Mutating a nanobody against DNA polymerase III subunit chi

The starting design was a 119-residue nanobody (VHH) modelled against DNA polymerase III subunit chi from Chlamydiota. All structures and outcomes here were computed predictions, and none was checked by experiment. Residues are numbered sequentially along each chain, not by an antibody scheme.

Target: MKVIYFQVKNAGEKLKKIVQIATLHFEKGEPLLILAPNASAAVYLDALLWSSPQESFLPHEIDQSELLALTAQKINVNSASAVLNLCQETVGISLSPQLIYEFEDLSFPETQQAFKKRFGDYRQRNFTLILENLN

Starting design: QVQLVESGGGLVQAGGSLRLSCTASGRTSGIWAMAWFRQAPGKEREFLATVILSDDTTYYMDSVKGRFTISRDKGKNTVYLQMDSLKPEDTAVYYCTADRGVLQGDEYWGQGTQVTVSS

In silico complex, binder last:
């Protein structure tokens, strides 16, 4: 199981990479599940990614796109093997991912500590961790 | 830590209005969004509206769009929920939330304020 992580210094770098990952999966026809940490993040990302009429993602609402799904409920709604994790906790084994995208967010001490815990947990599970640049 | 205190709840007749306020204190640097939820008896918490503090962009759930308005006081960590044309089904405990760090999930909750709409 592979974890690709990106170091980001601020919100702009993080948002740019989120859009890039979603675009890549859409263009390649490879399903992606995006785990939003809460309602505000989900509605913000929905507006950013789709530019479509506003729909609710909470708490039982599910994006019906087969390629790009966005949820705050940690349910694999599109059977994706690739997961983009924006939550503070690690991706649960119940989601059965083959690929996890992670952010090492350097903007706050708290975000750095949260990633360190996730990184340690993935290592204890013998996941392959790969640092990728933002380009 | 961030502490949130809601106020302005109470009893109101159907068709009436209330204005809720919520003030954040403590480690408030980096709050990027504040939001309102509610929980009616026997139901799950329901997201209502959020405001993005950098540009005041607002998002509303359809159930309250046009009746509720989220706003904030610039220079203060205070948000408001103006609730107009209230209905008995709006009866709930209303919660304020604050998110610290864009898309981080560092979310803080207030204790809630009761709103009761009589028919």
């Amino acid at each position: 199981m592979k974890v690709i992580y990106f170091q980001v210094k601020n919100a702009g770098e993080k948002l740019k990479k989120i859009v890039q990952i979603a675009t890549l999966h859409f263009e390649k026809g490879e399903p992606l599940l995006i785990l939003a940490p809460n309602a505000s993040a989900a509605v913000y990302l929905d507006a950013l990614l789709w530019s479509s009429p506003q729909e609710s993602f909470l708490p039982h609402e599910i994006d019906q796109s087969e390629l790009l799904a966005l949820t705050a409920q940690k349910i694999n709604v599109n059977s994706a093997s690739a997961v983009l994790n924006l939550c503070q906790e690690t991706v649960g084994i119940s989601l059965s991912p083959q690929l996890i995208y992670e952010f090492e967010d350097l903007s706050f001490p708290e975000t750095q500590q949260a990633f360190k815990k996730r990184f340690g947990d993935y290592r204890q599970r013998n996941f392959t961790l790969i640092l990728e640049n933002l380009n | 830590q961030v502490q949130l205190v809601e106020s302005g709840g109470g009893l109101v007749q159907a068709g009436g209005s209330l204005r809720l306020s919520c003030t954040a204190s403590g480690r408030t640097s980096g709050i990027w969004a504040m939001a309102w939820f509610r929980q009616a008896p026997g139901k799950e918490r329901e997201f209502l509206a959020t405001v993005i503090l950098s540009d005041d962009t607002t998002y509303y759930m359809d159930s309250v769009k046009g009746r509720f308005t989220i706003s904030r006081d610039k220079g203060k960590n205070t948000v408001y929920l103006q609730m107009d044309s209230l209905k008995p089904e709006d009866t709930a405990v209303y919660y304020c939330t604050a998110d610290r760090g864009v898309l981080q999930g560092d979310e803080y909750w207030g204790q809630g304020t009761q709103v009761t709409v009589s028919s």

The nanobody lay across the target helix running from Ala39 to Ala47. Its Trp32 in CDR1, framework Phe37 and Phe47, and Ile52 and Tyr59 in CDR2 covered this helix, while its Thr50 hydrogen-bonded to target Ser40. CDR3 reached target Ala11, Lys14, Ala41 and Leu45, along with Asn38, Gln88, Asp105 and Thr111. Binder Arg27 and Arg100 both formed salt bridges with target Glu110. Each trial mutated the best design so far, called the parent.

Trial 1 made Tyr59Ser in CDR2, where the tyrosine had rested against target Val43 and Ala47. When this mutation was introduced into the parent, predicted binding was greatly weakened. The variant could not be placed reliably on the target, so there were no new contacts to read. A small polar serine probably could not cover the nonpolar patch that the ring had shielded.

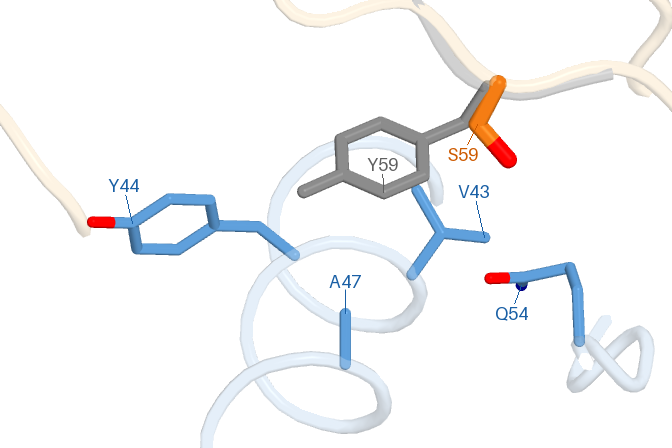
Tyr59Ser, with the variant laid onto the parent's pose, showing the old side chain in gray, the new one in orange and target Val43, Tyr44, Ala47 and Gln54 in blue. Throughout, dashed lines are the polar contacts of just the one model drawn; some don't hold up in repeat predictions, and the text doesn't count them.

Trial 2 made Trp32His/Glu107Ser. The CDR1 tryptophan had lain against target Ala41 and Tyr44, and the CDR3 glutamate against target Asn38. What the pair produced was much weaker predicted binding than the parent's. No dependable binding mode emerged. Shrinking a large aromatic group on the helix was a plausible cause, but the effect of shortening the glutamate could not be separated from it.

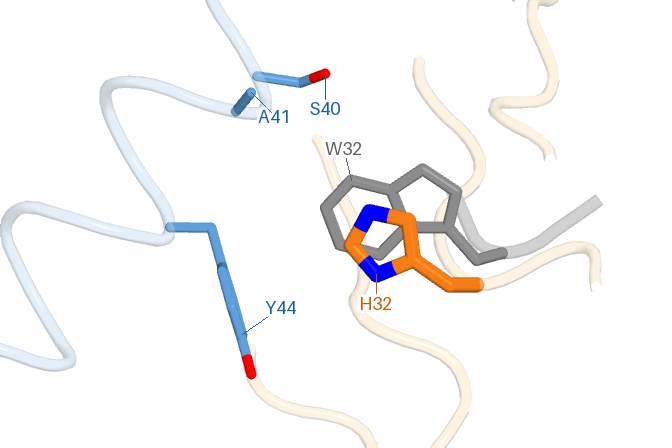
Trp32His with target Ser40, Ala41 and Tyr44.

Trial 3 made Val102Leu/Gly105Asp in CDR3. The valine had touched target Ala11, and the glycine had made a backbone hydrogen bond to target Gln88. With both mutations included, the binder was expected to underperform the parent. Leu102 kept target Ala11 and also reached Leu15 and Tyr44, while the new aspartate sat against target Pro37 without the glycine's hydrogen bond. Binder Gln104 also lost its backbone bond to target Gln88 and its packing against target Asp105, although binder Asp99 gained a hydrogen bond to target Ser40. The disturbance around the glycine may have outweighed the added contacts, but neither mutation was isolated.

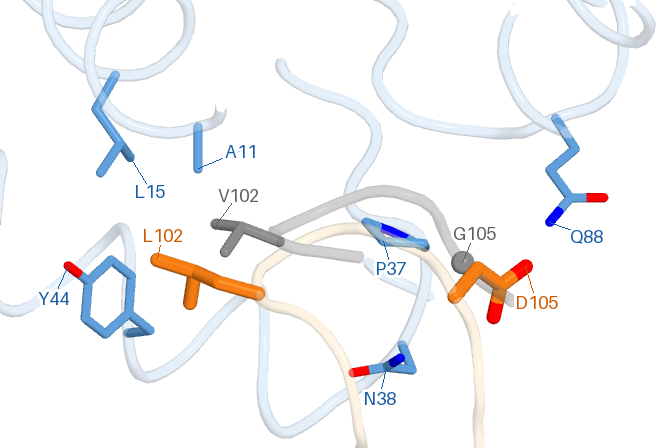
Val102Leu/Gly105Asp with target Ala11, Leu15, Pro37, Asn38, Tyr44 and Gln88.

Trial 4 made Gly101Ser, at a CDR3 residue that had only grazed target Phe108. The binder with this mutation fell far short of the parent in predicted binding. Its position on the target was uncertain, and so faint an original contact did not explain the loss. The loop may have needed a backbone shape or a tight clearance that glycine allows.

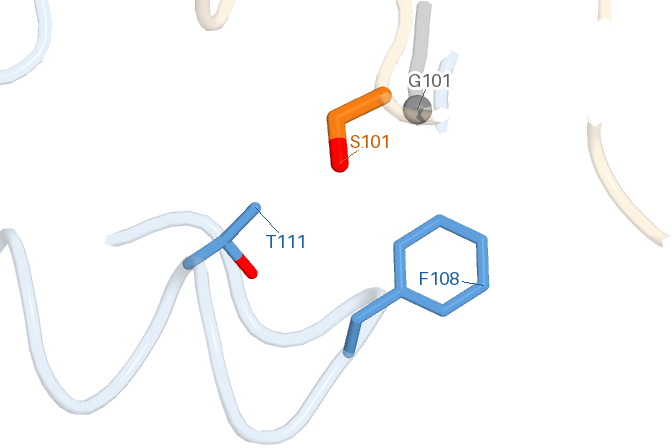
Gly101Ser with target Phe108 and Thr111.

Trial 5 made Gln104Ser in CDR3. The glutamine had hydrogen-bonded to target Asp105, lain against that residue and Thr111, and made a backbone hydrogen bond to target Gln88. Binding was computed for the variant, and the result was a gain over the parent. Ser104 only brushed the target, and binder Gly105 lost its bond to target Gln88. However, binder Val102 gained a backbone hydrogen bond to target Lys14 and contact with Leu15, and binder Glu107 gained a hydrogen bond to target Asn38. Replacing the glutamine appeared to let the rest of the loop settle more favorably. This variant became the parent.

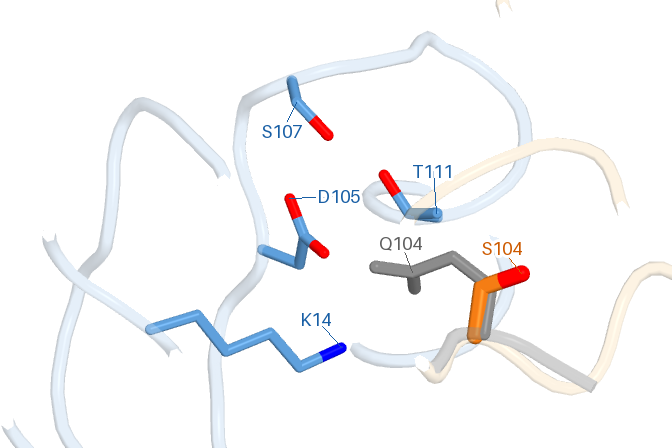
Gln104Ser with target Lys14, Asp105, Ser107 and Thr111.

Trial 6 made Gly105Asp alone. In the new parent, this glycine lightly touched target Pro37, Asn38 and Gln88. Carrying the aspartate, the binder was severely impaired in predicted binding relative to the parent. The side chain pressed against target Pro37, Cys87 and Gln88 and came close to Glu89, while binder Leu103 picked up target Leu15. Repulsion from Glu89 may have contributed, as may crowding or lost backbone freedom, either of which would also fit trial 3.

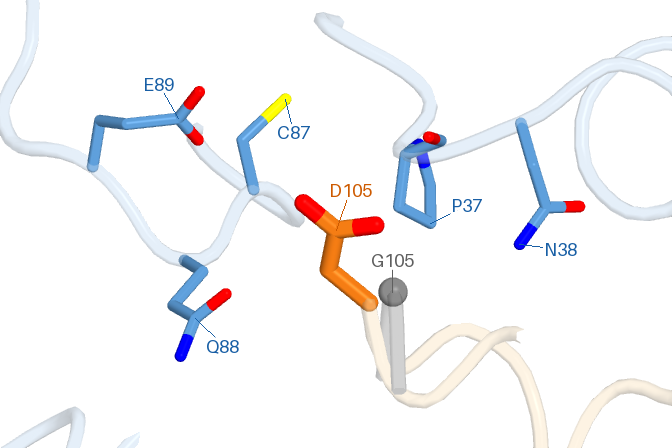
Gly105Asp with target Pro37, Asn38, Cys87, Gln88 and Glu89.

Trial 7 made Val102Phe/Leu103Met. The valine had contacted target Ala11 and Leu15, the leucine had contacted target Ala41 and Leu45, and both had made backbone hydrogen bonds to target Lys14. When the pair was introduced into the parent, predicted binding improved. Both residues kept those contacts, and each added packing against target Lys14 and Tyr44. Binder Arg100 also settled against target Phe108. The new side chains seemed to fill the largely nonpolar groove between the two target helices more completely, though this trial could not divide the credit. Both mutations were carried forward with Gln104Ser.

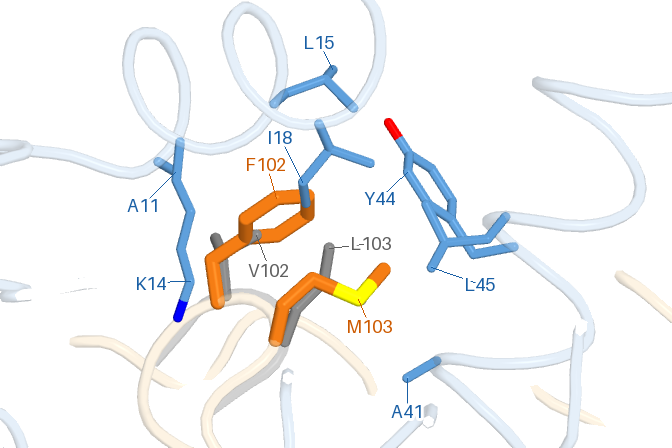
Val102Phe/Leu103Met with target Ala11, Lys14, Leu15, Ile18, Ala41, Tyr44 and Leu45.

Trial 8 made Met103Leu/Asp106Phe. The methionine had lain among target Lys14, Ala41, Tyr44 and Leu45, whereas the CDR3 aspartate had scarcely reached target Gln88. These mutations produced much weaker computed binding than the parent's. The nanobody shifted, with Phe106 on target Ser40, Ala41 and Tyr44, and Leu103 holding only Tyr44 and Leu45. Binder Trp32 and Phe47 exchanged some partners, and binder Thr50 lost its hydrogen bond to target Ser40. The new ring may have competed for helix surface that was already covered.

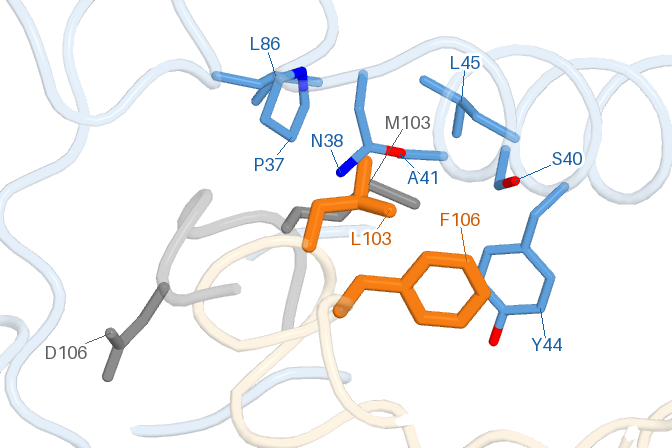
Met103Leu/Asp106Phe with target residues including Ser40, Ala41, Tyr44 and Leu45.

Trial 9 made Arg100Leu/Met103Leu. The arginine had rested on target Phe108 and formed a salt bridge with Glu110, and the methionine had occupied the groove. With these mutations included, the binder was expected to track the parent closely. Leu100 hardly met target Glu110, and binder Asp106 now lay near that like charge. Leu103 kept the backbone bond to target Lys14 and contact with Ala41 and Leu45. The lost salt bridge seemed dispensable, perhaps because binder Arg27 still paired with the same glutamate. The parent was retained.

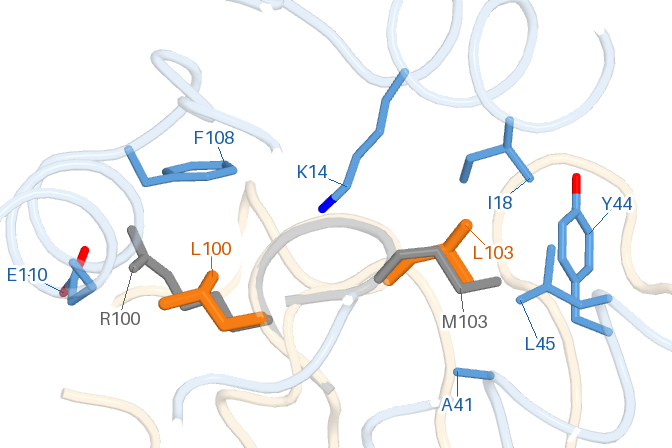
Arg100Leu/Met103Leu with target residues including Lys14, Ala41, Leu45, Phe108 and Glu110.

Trial 10 made Asp106Phe alone, replacing the aspartate that had skimmed target Gln88. The binder with this mutation was predicted to underperform the parent by a wide margin. Phe106 landed on target Tyr44 and the nanobody again shifted. Binder Trp32 left target Ala41 and Tyr44 for Ala11, and binder Arg27 lost its salt bridge, while the framework phenylalanines found new contacts on the helix. This mutation was thus enough for a loss like that in trial 8, probably because the ring drew the interface into a poorer arrangement.

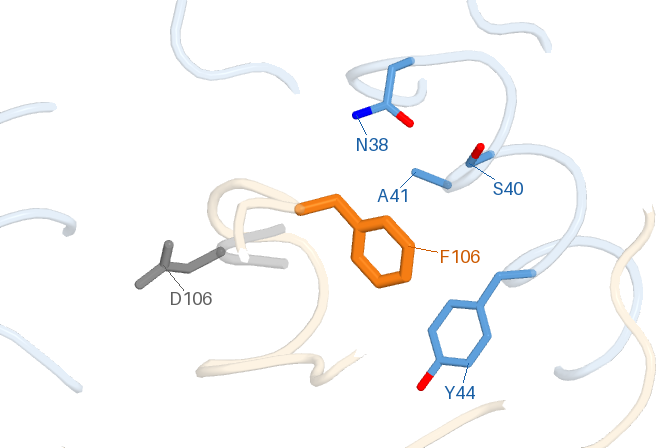
Asp106Phe, with the parent laid onto the variant's pose, beside target Asn38, Ser40, Ala41 and Tyr44.

Trial 11 made Asp99Val/Met103Leu. The CDR3 aspartate had hydrogen-bonded to target Asn38, and the methionine had bridged target Lys14 and the opposite helix. Binding was modelled for this variant, and the result was approximate parity with the parent. Val99 made only glancing contact with target Asn38, and binder Glu107 also lost its hydrogen bond there, but binder Ser104 gained a backbone bond to that residue. Leu103 kept most of the groove contacts, and binder Trp32 added target Ser40. These gains may have offset the lost bonds. Neither mutation was kept.

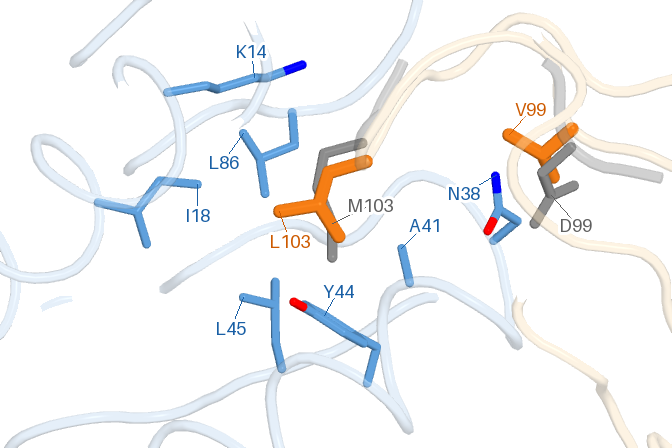
Asp99Val/Met103Leu with target residues including Lys14, Asn38, Ala41, Tyr44 and Leu45.

Trial 12 made Phe102Leu/Ser104Phe. The phenylalanine had nestled among target Ala11, Lys14, Leu15 and Tyr44, and the serine had lightly touched target Lys14, Pro37, Leu86, Gln88 and Thr111. Carrying both mutations, the binder was essentially unchanged from the parent in predicted binding. Its pose moved nonetheless. Leu102 kept only target Leu15 and the backbone bond to Lys14, while Phe104 lay against target Phe108, Glu110 and Thr111. Binder Ser29 and Trp32 gained contacts as Phe47, Thr50 and Ile52 lost some. New packing apparently balanced the losses, so position 104 did not strictly require a small residue. The parent stayed in place.

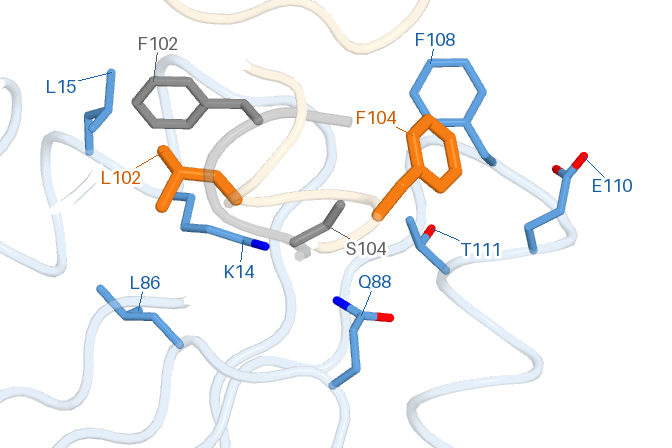
Phe102Leu/Ser104Phe with target residues including Lys14, Leu15, Phe108, Glu110 and Thr111.

Trial 13 made Phe102Ser, removing the ring from its place among target Ala11, Lys14, Leu15 and Tyr44. When the serine was introduced into the parent, predicted binding was sharply weakened. No trustworthy placement was found. Serine was probably too small and polar for a site that had accommodated valine, leucine and phenylalanine.

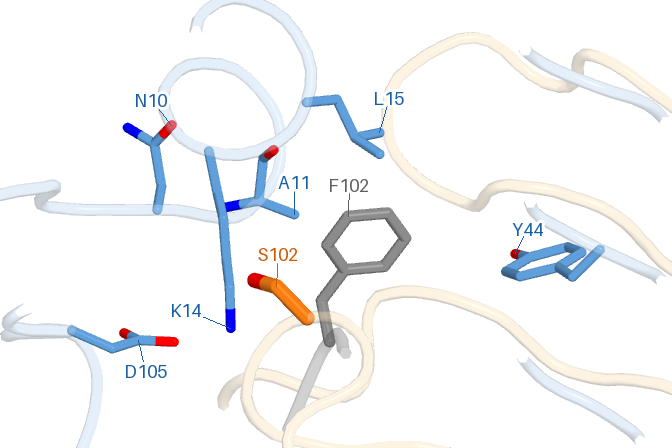
Phe102Ser with target residues including Ala11, Lys14, Leu15 and Tyr44.

Trial 14 made Met103Leu alone, restoring the starting residue where methionine had touched target Lys14, Ala41, Tyr44 and Leu45. What the reversion produced was virtually unaltered predicted binding. Leucine gave up packing against target Lys14 and Tyr44 but kept the backbone hydrogen bond and the contacts with Ala41 and Leu45. Either hydrophobic side chain seemed adequate, which pointed to Val102Phe as the main source of the gain in trial 7. The parent kept its methionine.

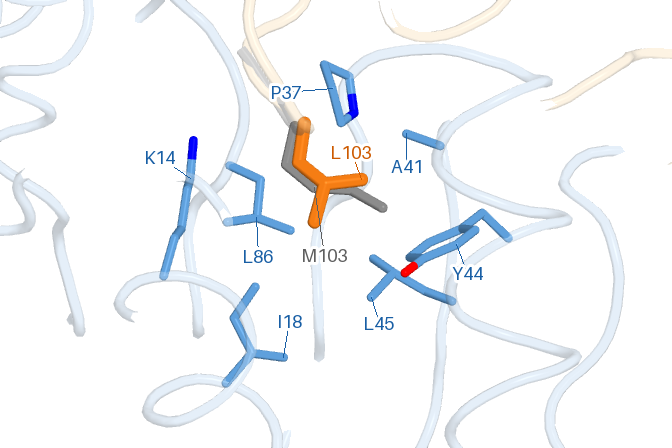
Met103Leu with target residues including Lys14, Ile18, Ala41, Tyr44 and Leu45.

Trial 15 made Phe102Glu, putting an acid where the ring had met target Ala11, Lys14, Leu15 and Tyr44. With the glutamate included, the binder was expected to bind far more weakly than the parent. Glu102 still touched target Ala11, Leu15 and Tyr44, and even hydrogen-bonded to the tyrosine, but it lost the backbone bond to Lys14 and formed no salt bridge with it. Binder Met103 also lost its packing against that lysine, and binder Asp106 approached the like charge of target Glu110. The likely cost was taking a charged group out of water and into a mostly nonpolar site.

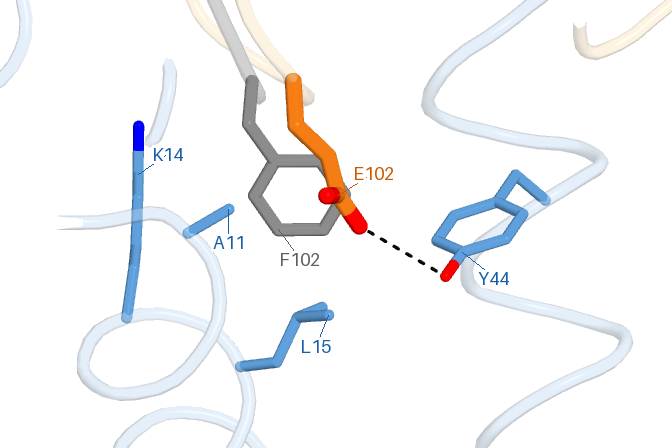
Phe102Glu with target Ala11, Lys14, Leu15 and Tyr44.

The best design overall was the one from trial 7, carrying Val102Phe/Leu103Met/Gln104Ser. Its predicted binding was far better than that of the starting design, and its interface was modelled with confidence.

Final design: QVQLVESGGGLVQAGGSLRLSCTASGRTSGIWAMAWFRQAPGKEREFLATVILSDDTTYYMDSVKGRFTISRDKGKNTVYLQMDSLKPEDTAVYYCTADRGFMSGDEYWGQGTQVTVSS

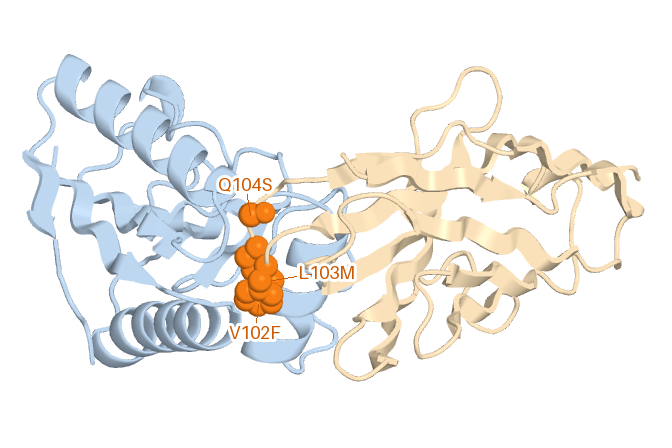
The whole final complex, with the target in pale blue, the binder in pale orange and the side chains that differ from the start as orange spheres.

The predictions favored a binder that filled the groove between the target's Ala11, Lys14 and Leu15 and its Ala41, Tyr44 and Leu45 with hydrophobic CDR3 side chains. That meant phenylalanine at binder position 102 and either methionine or leucine at 103, both with backbone hydrogen bonds to target Lys14. Serine was preferred to glutamine at 104, apparently for its effect on the surrounding loop. The predictions also favored aromatic cover over the target's Ala39 to Ala47 helix, from binder Tyr59 and probably Trp32, which was changed only as part of a pair. Binder Arg27, Phe37, Phe47, Thr50 and Ile52 kept their contacts in the final design but were never mutated, while Asp99 and Arg100 could each be replaced, alongside Met103Leu, at little predicted cost. The changes to avoid, by these predictions, were serine at 59, serine or glutamate at 102, serine for Gly101, aspartate for Gly105, and phenylalanine at 106, which found a contact of its own but displaced established ones.